# Side-chain changes in a nanobody designed against a putative endonuclease

The target was a putative endonuclease from Bacteroidota.

Target sequence: MYFTYILTNFSKTVLYIGVTNNLARRLAEHKEDAFNRKKSFCGRYKVFYLLYFEEFQWIQEAISREKELKNWRREKKERLISSQNPNWDFLDI

Starting nanobody, numbered sequentially along the chain: EVQLVESGGGLVQPGGSLTLSCAASGFTFRISNMAWYRQAPGKKRELVAYITLKGVTKYMDSVKGRFTISRDNAKNSVYLQMNSLRAEDTAVYYCAKGRGSLDDFDESNVMYWGQGTLVTVSS

Co-folded model of the target and the binder:
């Protein structure tokens, strides 16, 4: 099982898109990176709050979706998030 | 093992009501998007309604105002309340788990299907 996901920072000003085979573990890694002030984008900007995700059986589908979402304008990404998470709640998994 | 078990189908007269239920297991229900599809004899399977993890709903036009999808995360269940039933609502109704995209209307976005429950609307 593979996941394409969208993270944000606390103030919801930055969007990060990624792919993983274990969403719960990956979110914990992003949070740990932020706590340890790692130099990665997510660590530097405290980007570890989950807003949205999609599930796939095949990694190639998840990667293709990630590339598609990264090419979208911000407004289109926001519309996608709001369609399923209209209050932009931080999701717990 | 993922299971979606539909119940509540049967024979009903035009104008009548039925409630379909779908009991889910084998995945984390509370974070899943769920849907009802139907397939009438000789027709393609079509989306009836969906409900997202945050409770956002959408309906096909022909059922708006008559059908209501709902979920109960404590019971891992999704429901379809069907009112003012018509002969054209006759179909096998399927519970489905989607992958979570905006485009869950397409069958290609369904990850798991139930076995279906028959609804017959006839006088």

All structures and binding outcomes described here were computed rather than measured.

1. With Leu53Phe in CDR2, the complex was predicted to form about as readily as with the starting design, which remained the parent. Leu53 had rested against target Leu91, and the larger ring kept that contact while also reaching target Phe53. Binder Tyr112 gained a contact with target Met1, but packing against target Gln84 and Asp89 was lost, possibly offsetting the gains.

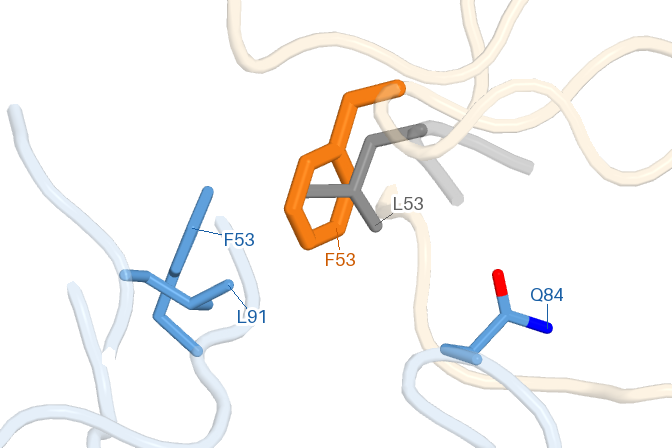
Leu53Phe beside target Phe53, Gln84 and Leu91, with the old side chain in gray, the new one in orange and target residues in blue. Only one of the repeated predictions is pictured each time, with dashes for its possible hydrogen bonds; the text goes by what most predictions agree on, which may be fewer bonds.

2. The candidate with Arg99His in CDR3 was predicted to underperform the parent by a wide margin. Arg99 had hydrogen-bonded to the backbone of target Glu55 through both its main chain and its side chain, and had lain against target Phe56. No reliable pose emerged with histidine, which may be too short to reproduce that arrangement.

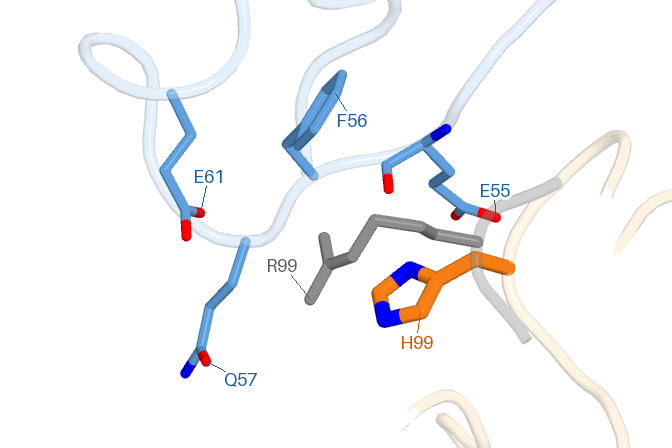
Arg99His with target Glu55, Phe56, Gln57 and Glu61.

3. Carrying Arg99Tyr, the binder formed a far weaker modelled interaction than the parent did. It again could not be placed with confidence. An aromatic ring might have suited target Phe56, but the result suggested that this site favored the flexible reach or positive charge of arginine.

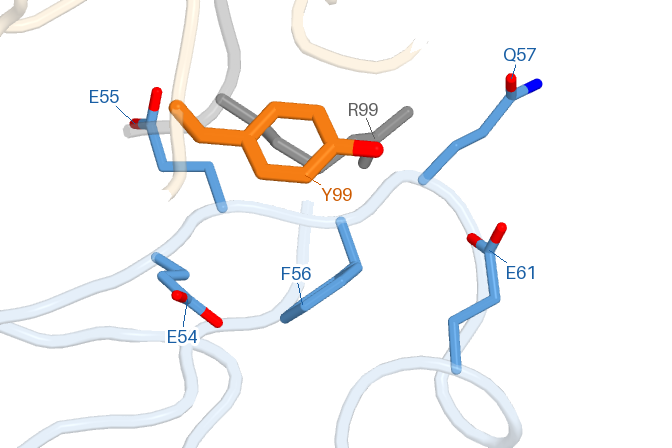
Arg99Tyr with target Glu54, Glu55, Phe56, Gln57 and Glu61.

4. After the changes Arg30Met, Lys54Leu and Arg99Met, the complex was expected to form much less readily, and its geometry was uncertain. In the parent, binder Arg30 and Arg99 had hydrogen-bonded to the backbone of target Asp92 and Glu55, respectively, and Lys54 had formed a salt bridge with target Asp89. Nonpolar side chains cannot supply these bonds, although the loss could not be assigned to any single change.

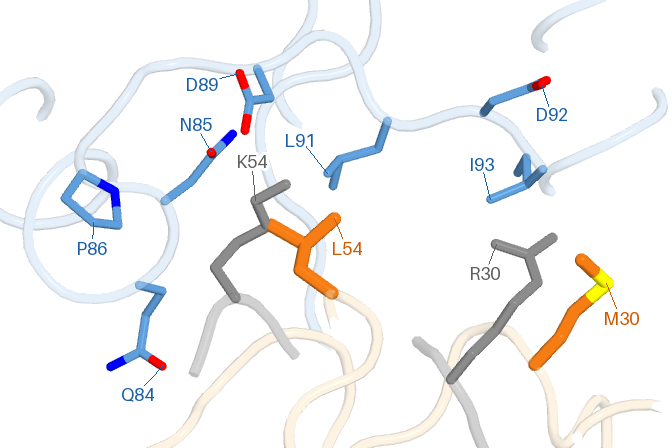
Lys54Leu and Arg30Met with target residues including Asp89, Leu91, Asp92 and Ile93.

5. The candidate with Thr52Asp in CDR2 roughly matched the parent in predicted binding and was not retained. Thr52 had touched target Gln84, whereas aspartate found no lasting partner. The pose shifted, bringing binder Ile31 against target Phe3 and letting binder Ser101 hydrogen-bond to the backbone of target Phe53. In an apparently even trade, binder Arg30 and Asn33 lost their hydrogen bonds to target Asp92 and Gln84.

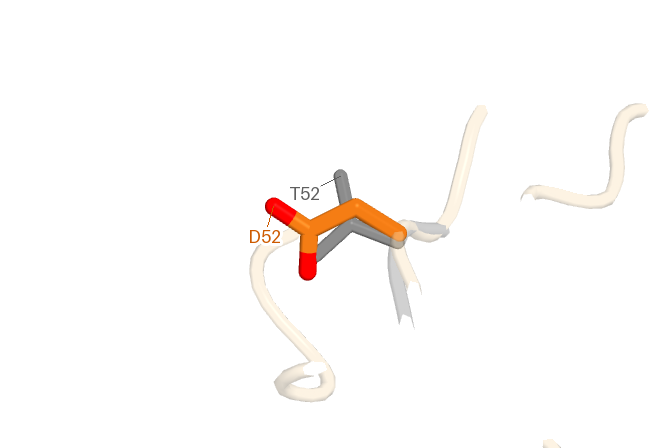
Thr52Asp, with the parent superimposed on the candidate's pose.

6. With Leu53His, the binder's computed interaction was weaker than the parent's. Leucine had made a nonpolar contact with target Leu91, and the histidine candidate had no dependable pose. Since phenylalanine had been tolerated here, the polarity of histidine was a likelier cause than its ring shape.

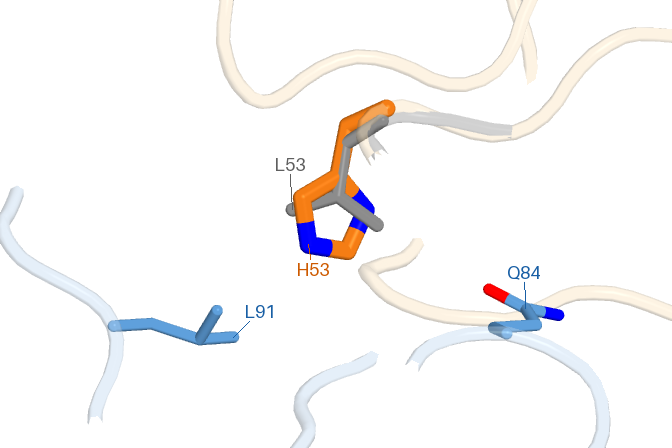
Leu53His, overlaid on the parent's pose, with target Gln84 and Leu91.

7. When the binder received Leu53Phe, Asp103Thr and Tyr112Ala, the complex was predicted to form far more readily, and this candidate became the parent. Binder Phe53 lay against target Phe53 as well as Leu91. In CDR3, Asp103 had lacked a stable partner, whereas Thr103 hydrogen-bonded to target Gln84 through its backbone and its hydroxyl. Ala112 gave up only a marginal contact with target Met1.

The pose also moved. Binder Ile31 reached target Phe3, the backbone of binder Gly100 bonded to target Glu55, and binder Ser101 paired main chains with target Phe53. Binder Arg30 lost its bond to target Asp92, and binder Asn33 and Thr52 released target Gln84. Leu53Phe alone had been neutral, so the gain presumably required one or both of the other changes, whose effects were not separated.

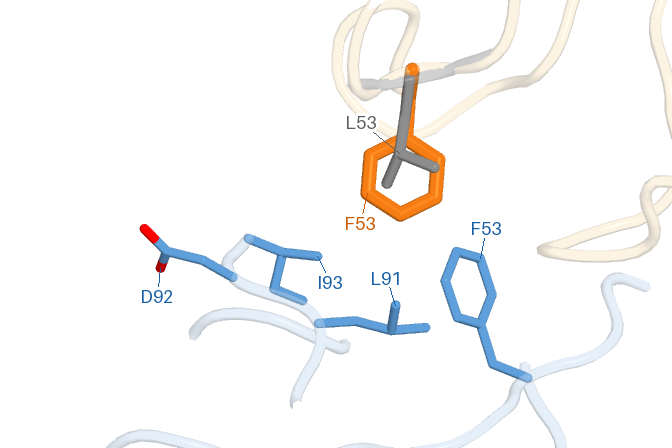
Leu53Phe with target Phe53, Leu91, Asp92 and Ile93, the earlier binder superimposed on the new pose.

8. The candidate with Ser101Phe fell far short of the new parent in predicted binding. Serine had bonded to the backbone of target Phe53 through both its main chain and its hydroxyl. Phenylalanine spread across target Tyr52, Phe53, Gln84, Asn85 and Leu91 but made neither bond, and neighboring binder Leu102 lost contact with target Tyr52. Broader packing apparently could not replace the close fit of a small polar residue.

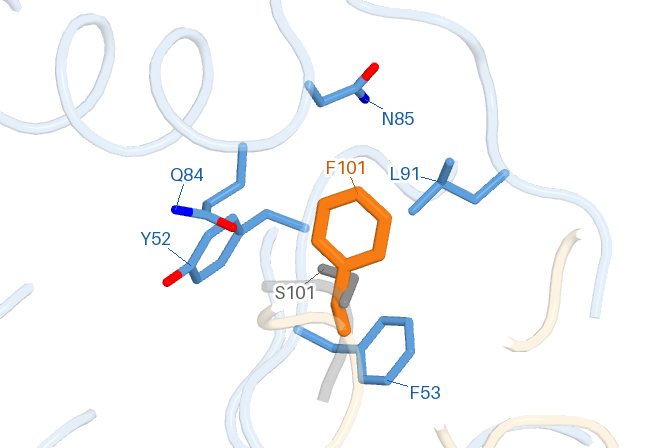
Ser101Phe with target Tyr52, Phe53, Gln84, Asn85 and Leu91.

9. Carrying Gly100Tyr, the binder had a much weaker predicted interaction than the parent and no well-defined pose. The glycine backbone had hydrogen-bonded to target Glu55. A bulky side chain probably lacked room so near the target strand, or prevented a loop conformation available to glycine.

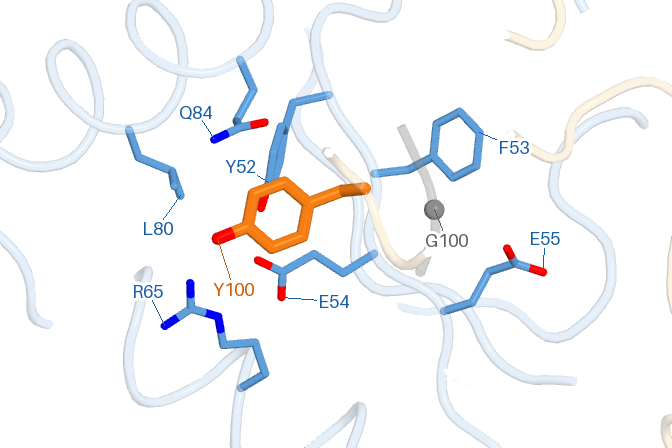
Gly100Tyr, overlaid on the parent's pose, with target residues including Tyr52, Phe53, Glu54 and Glu55.

10. With Asp104Leu in CDR3, the complex was expected to form more readily, and the change was carried forward. The backbone of Asp104 had bonded to target Gln84, while leucine made no persistent contact, and the bond from binder Gly100 to target Glu55 also disappeared. The contacts therefore did not explain the improvement. Removing a negative charge from a loop facing target Glu54 and Glu55 was one possible cause.

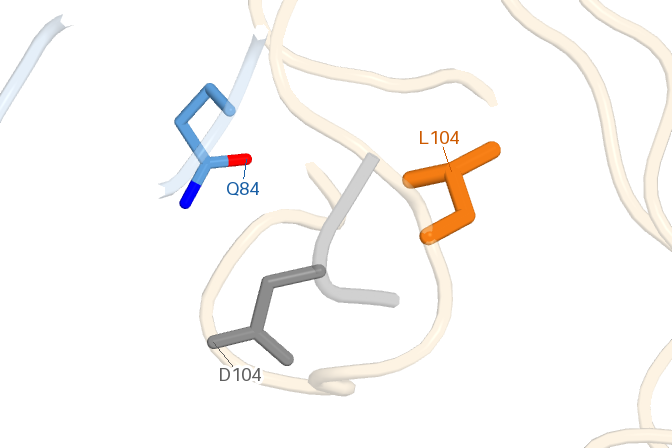
Asp104Leu with target Gln84.

11. The binder with Lys97Asn was computed to underperform the parent severely. Lys97, at the start of CDR3, had formed a salt bridge with target Glu55. With the shorter, uncharged asparagine, no trustworthy pose was found, suggesting that the charge pair anchored the loop.

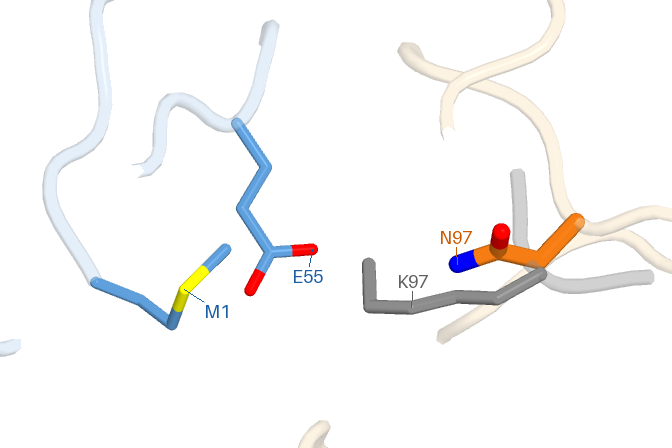
Lys97Asn with target Met1 and Glu55.

12. Bearing Arg30Gln, Ile31Arg and Gly100Ser, the candidate made a far weaker modelled interaction than the parent and could not be positioned reliably. Binder Arg30 and Gly100 had only grazed the target, but Ile31 in CDR1 had sat against target Phe3, Phe53 and Ile93. Placing a charge in that hydrophobic patch was a plausible cause, though the other changes, particularly the loss of glycine, could have contributed.

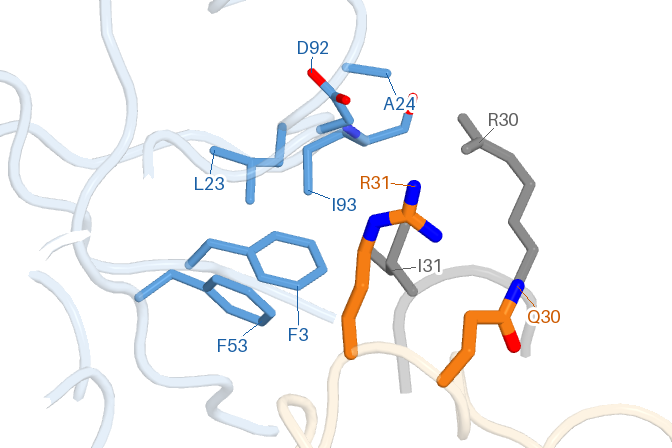
Ile31Arg and Arg30Gln with target residues including Phe3, Ala24, Phe53 and Ile93.

13. Following Arg30Tyr, Ser32Asn and Ser101Tyr, the complex was predicted to form much less readily. Binder position 30 stayed peripheral, and Asn32 turned a glancing contact with target Glu55 into a hydrogen bond. Tyr101 kept the main-chain pairing with target Phe53 and reached target Gln84, Asn85 and Leu91, but lost the bond made by the serine hydroxyl. The resemblance to Ser101Phe pointed to position 101 without isolating it.

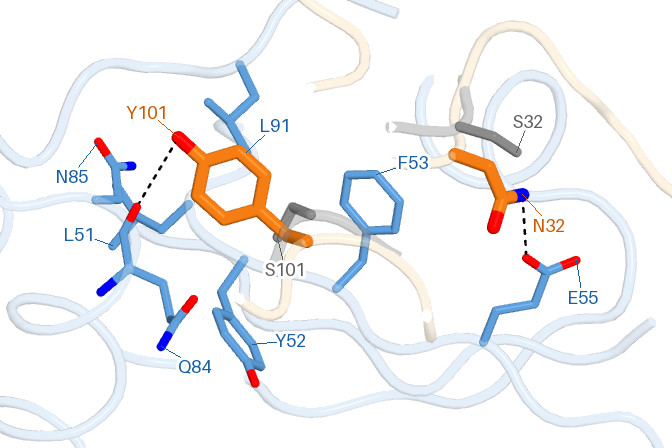
Ser101Tyr and Ser32Asn with target residues including Phe53, Glu55, Gln84, Asn85 and Leu91.

14. The candidate with Phe53Thr, Lys54Asn and Leu102Tyr trailed far behind the parent in predicted binding. Binder Phe53 had covered target Phe53, Leu91 and Ile93, and Lys54 had bonded to the backbone of target Asp92. Neither replacement held a stable contact. Where Leu102 had rested on target Tyr52 and Gln84, tyrosine kept the Gln84 contact and hydrogen-bonded to target Tyr52 and Glu54. The losses in CDR2 seemed to outweigh these additions.

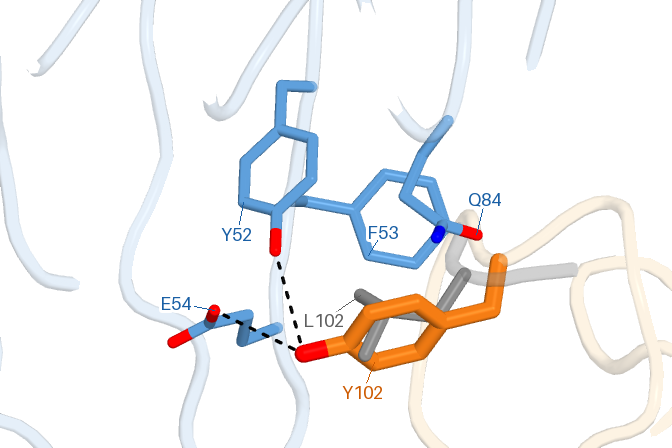
Leu102Tyr with target Tyr52, Phe53, Glu54 and Gln84.

15. Carrying Thr52Phe, Leu102Arg and Met111Asn, the binder formed a computed interaction about equal to that of the parent, which was kept. Binder Phe52 only brushed target Leu91. Arg102 hydrogen-bonded to target Tyr52 and formed a salt bridge with target Glu54, but lay near the like charge of target Arg65. Asn111 lost methionine's packing against target Met1, Glu55 and Phe56. Target Glu55 also exchanged its salt bridge with binder Lys97 for hydrogen bonds with binder Thr28, so gains and losses may have balanced.

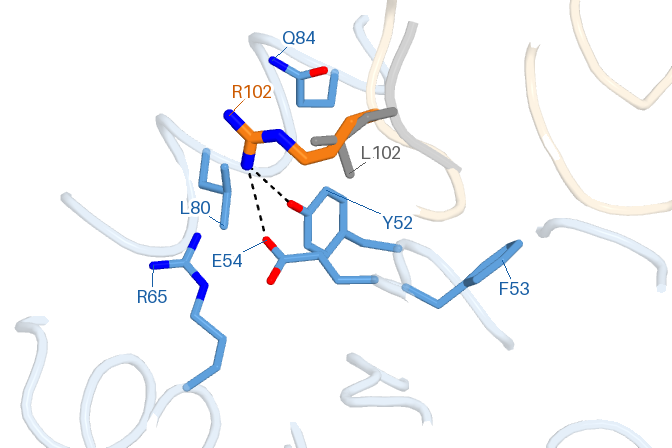
Leu102Arg with target residues including Tyr52, Glu54, Arg65 and Gln84.

16. With Phe27Leu, Phe53Glu and Gly100Lys, the complex was expected to form far less readily, and no credible pose was obtained. In the parent, binder Phe27 had contacted target Met1, binder Phe53 had covered the hydrophobic patch, and Gly100 had skimmed target residues 53 to 55. A carboxylate on the patch or a long side chain against the strand could each have been disruptive, but the changes were not tested separately.

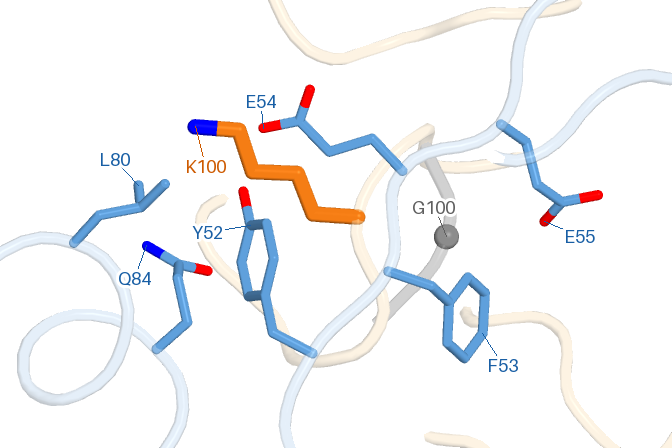
Gly100Lys with target residues including Tyr52, Phe53, Glu54 and Glu55.

17. The binder with Phe27His, Ser32Thr and Leu102Lys was predicted to underperform the parent. His27 lost the contact with target Met1, although binder Thr28 engaged target Met1 and Glu55, and position 32 remained marginal. Lys102 kept leucine's packing partners and added a salt bridge to target Glu54 while approaching target Arg65. Lost aromatic packing or charge repulsion might have accounted for the decline.

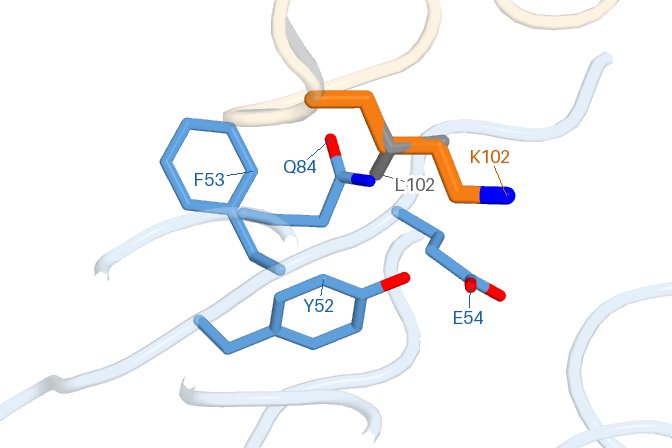
Leu102Lys with target Tyr52, Phe53, Glu54 and Gln84.

The best design overall was candidate 10, which carried Leu53Phe, Asp103Thr, Asp104Leu and Tyr112Ala. Its interface was modelled with confidence, and its predicted binding was far better than that of the starting nanobody.

Final sequence: EVQLVESGGGLVQPGGSLTLSCAASGFTFRISNMAWYRQAPGKKRELVAYITFKGVTKYMDSVKGRFTISRDNAKNSVYLQMNSLRAEDTAVYYCAKGRGSLTLFDESNVMAWGQGTLVTVSS

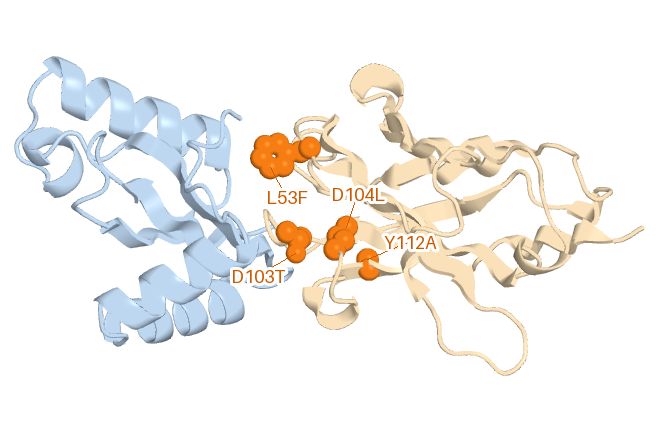
The final complex, with the target in pale blue, the binder in pale orange and side chains that differ from the start as orange spheres.

The predictions favored hydrophobic cover for the target patch formed by Phe3, Phe53, Leu91 and Ile93, supplied by binder Ile31 and Phe53, with Lys54 bonding to the backbone of target Asp92 alongside. They also favored a CDR3 lying close along the target strand from Tyr52 to Phe56. In that loop, the preferred residues were long, positive Lys97 and Arg99 near target Glu55, glycine at 100, and a small hydrogen-bonding serine at 101. Binder Leu102 and Thr103 met target Gln84, while nonpolar Phe27 and Met111 covered target Met1.

Both improvements removed an aspartate from CDR3, although only the change at 104 was isolated. The predictions disfavored aromatic side chains at binder positions 99 to 101, a short neutral residue at 97, and candidates that put polar or charged groups on the hydrophobic patch. Extra contacts at 101 or 102 brought no predicted gain in candidates that also gave up existing ones.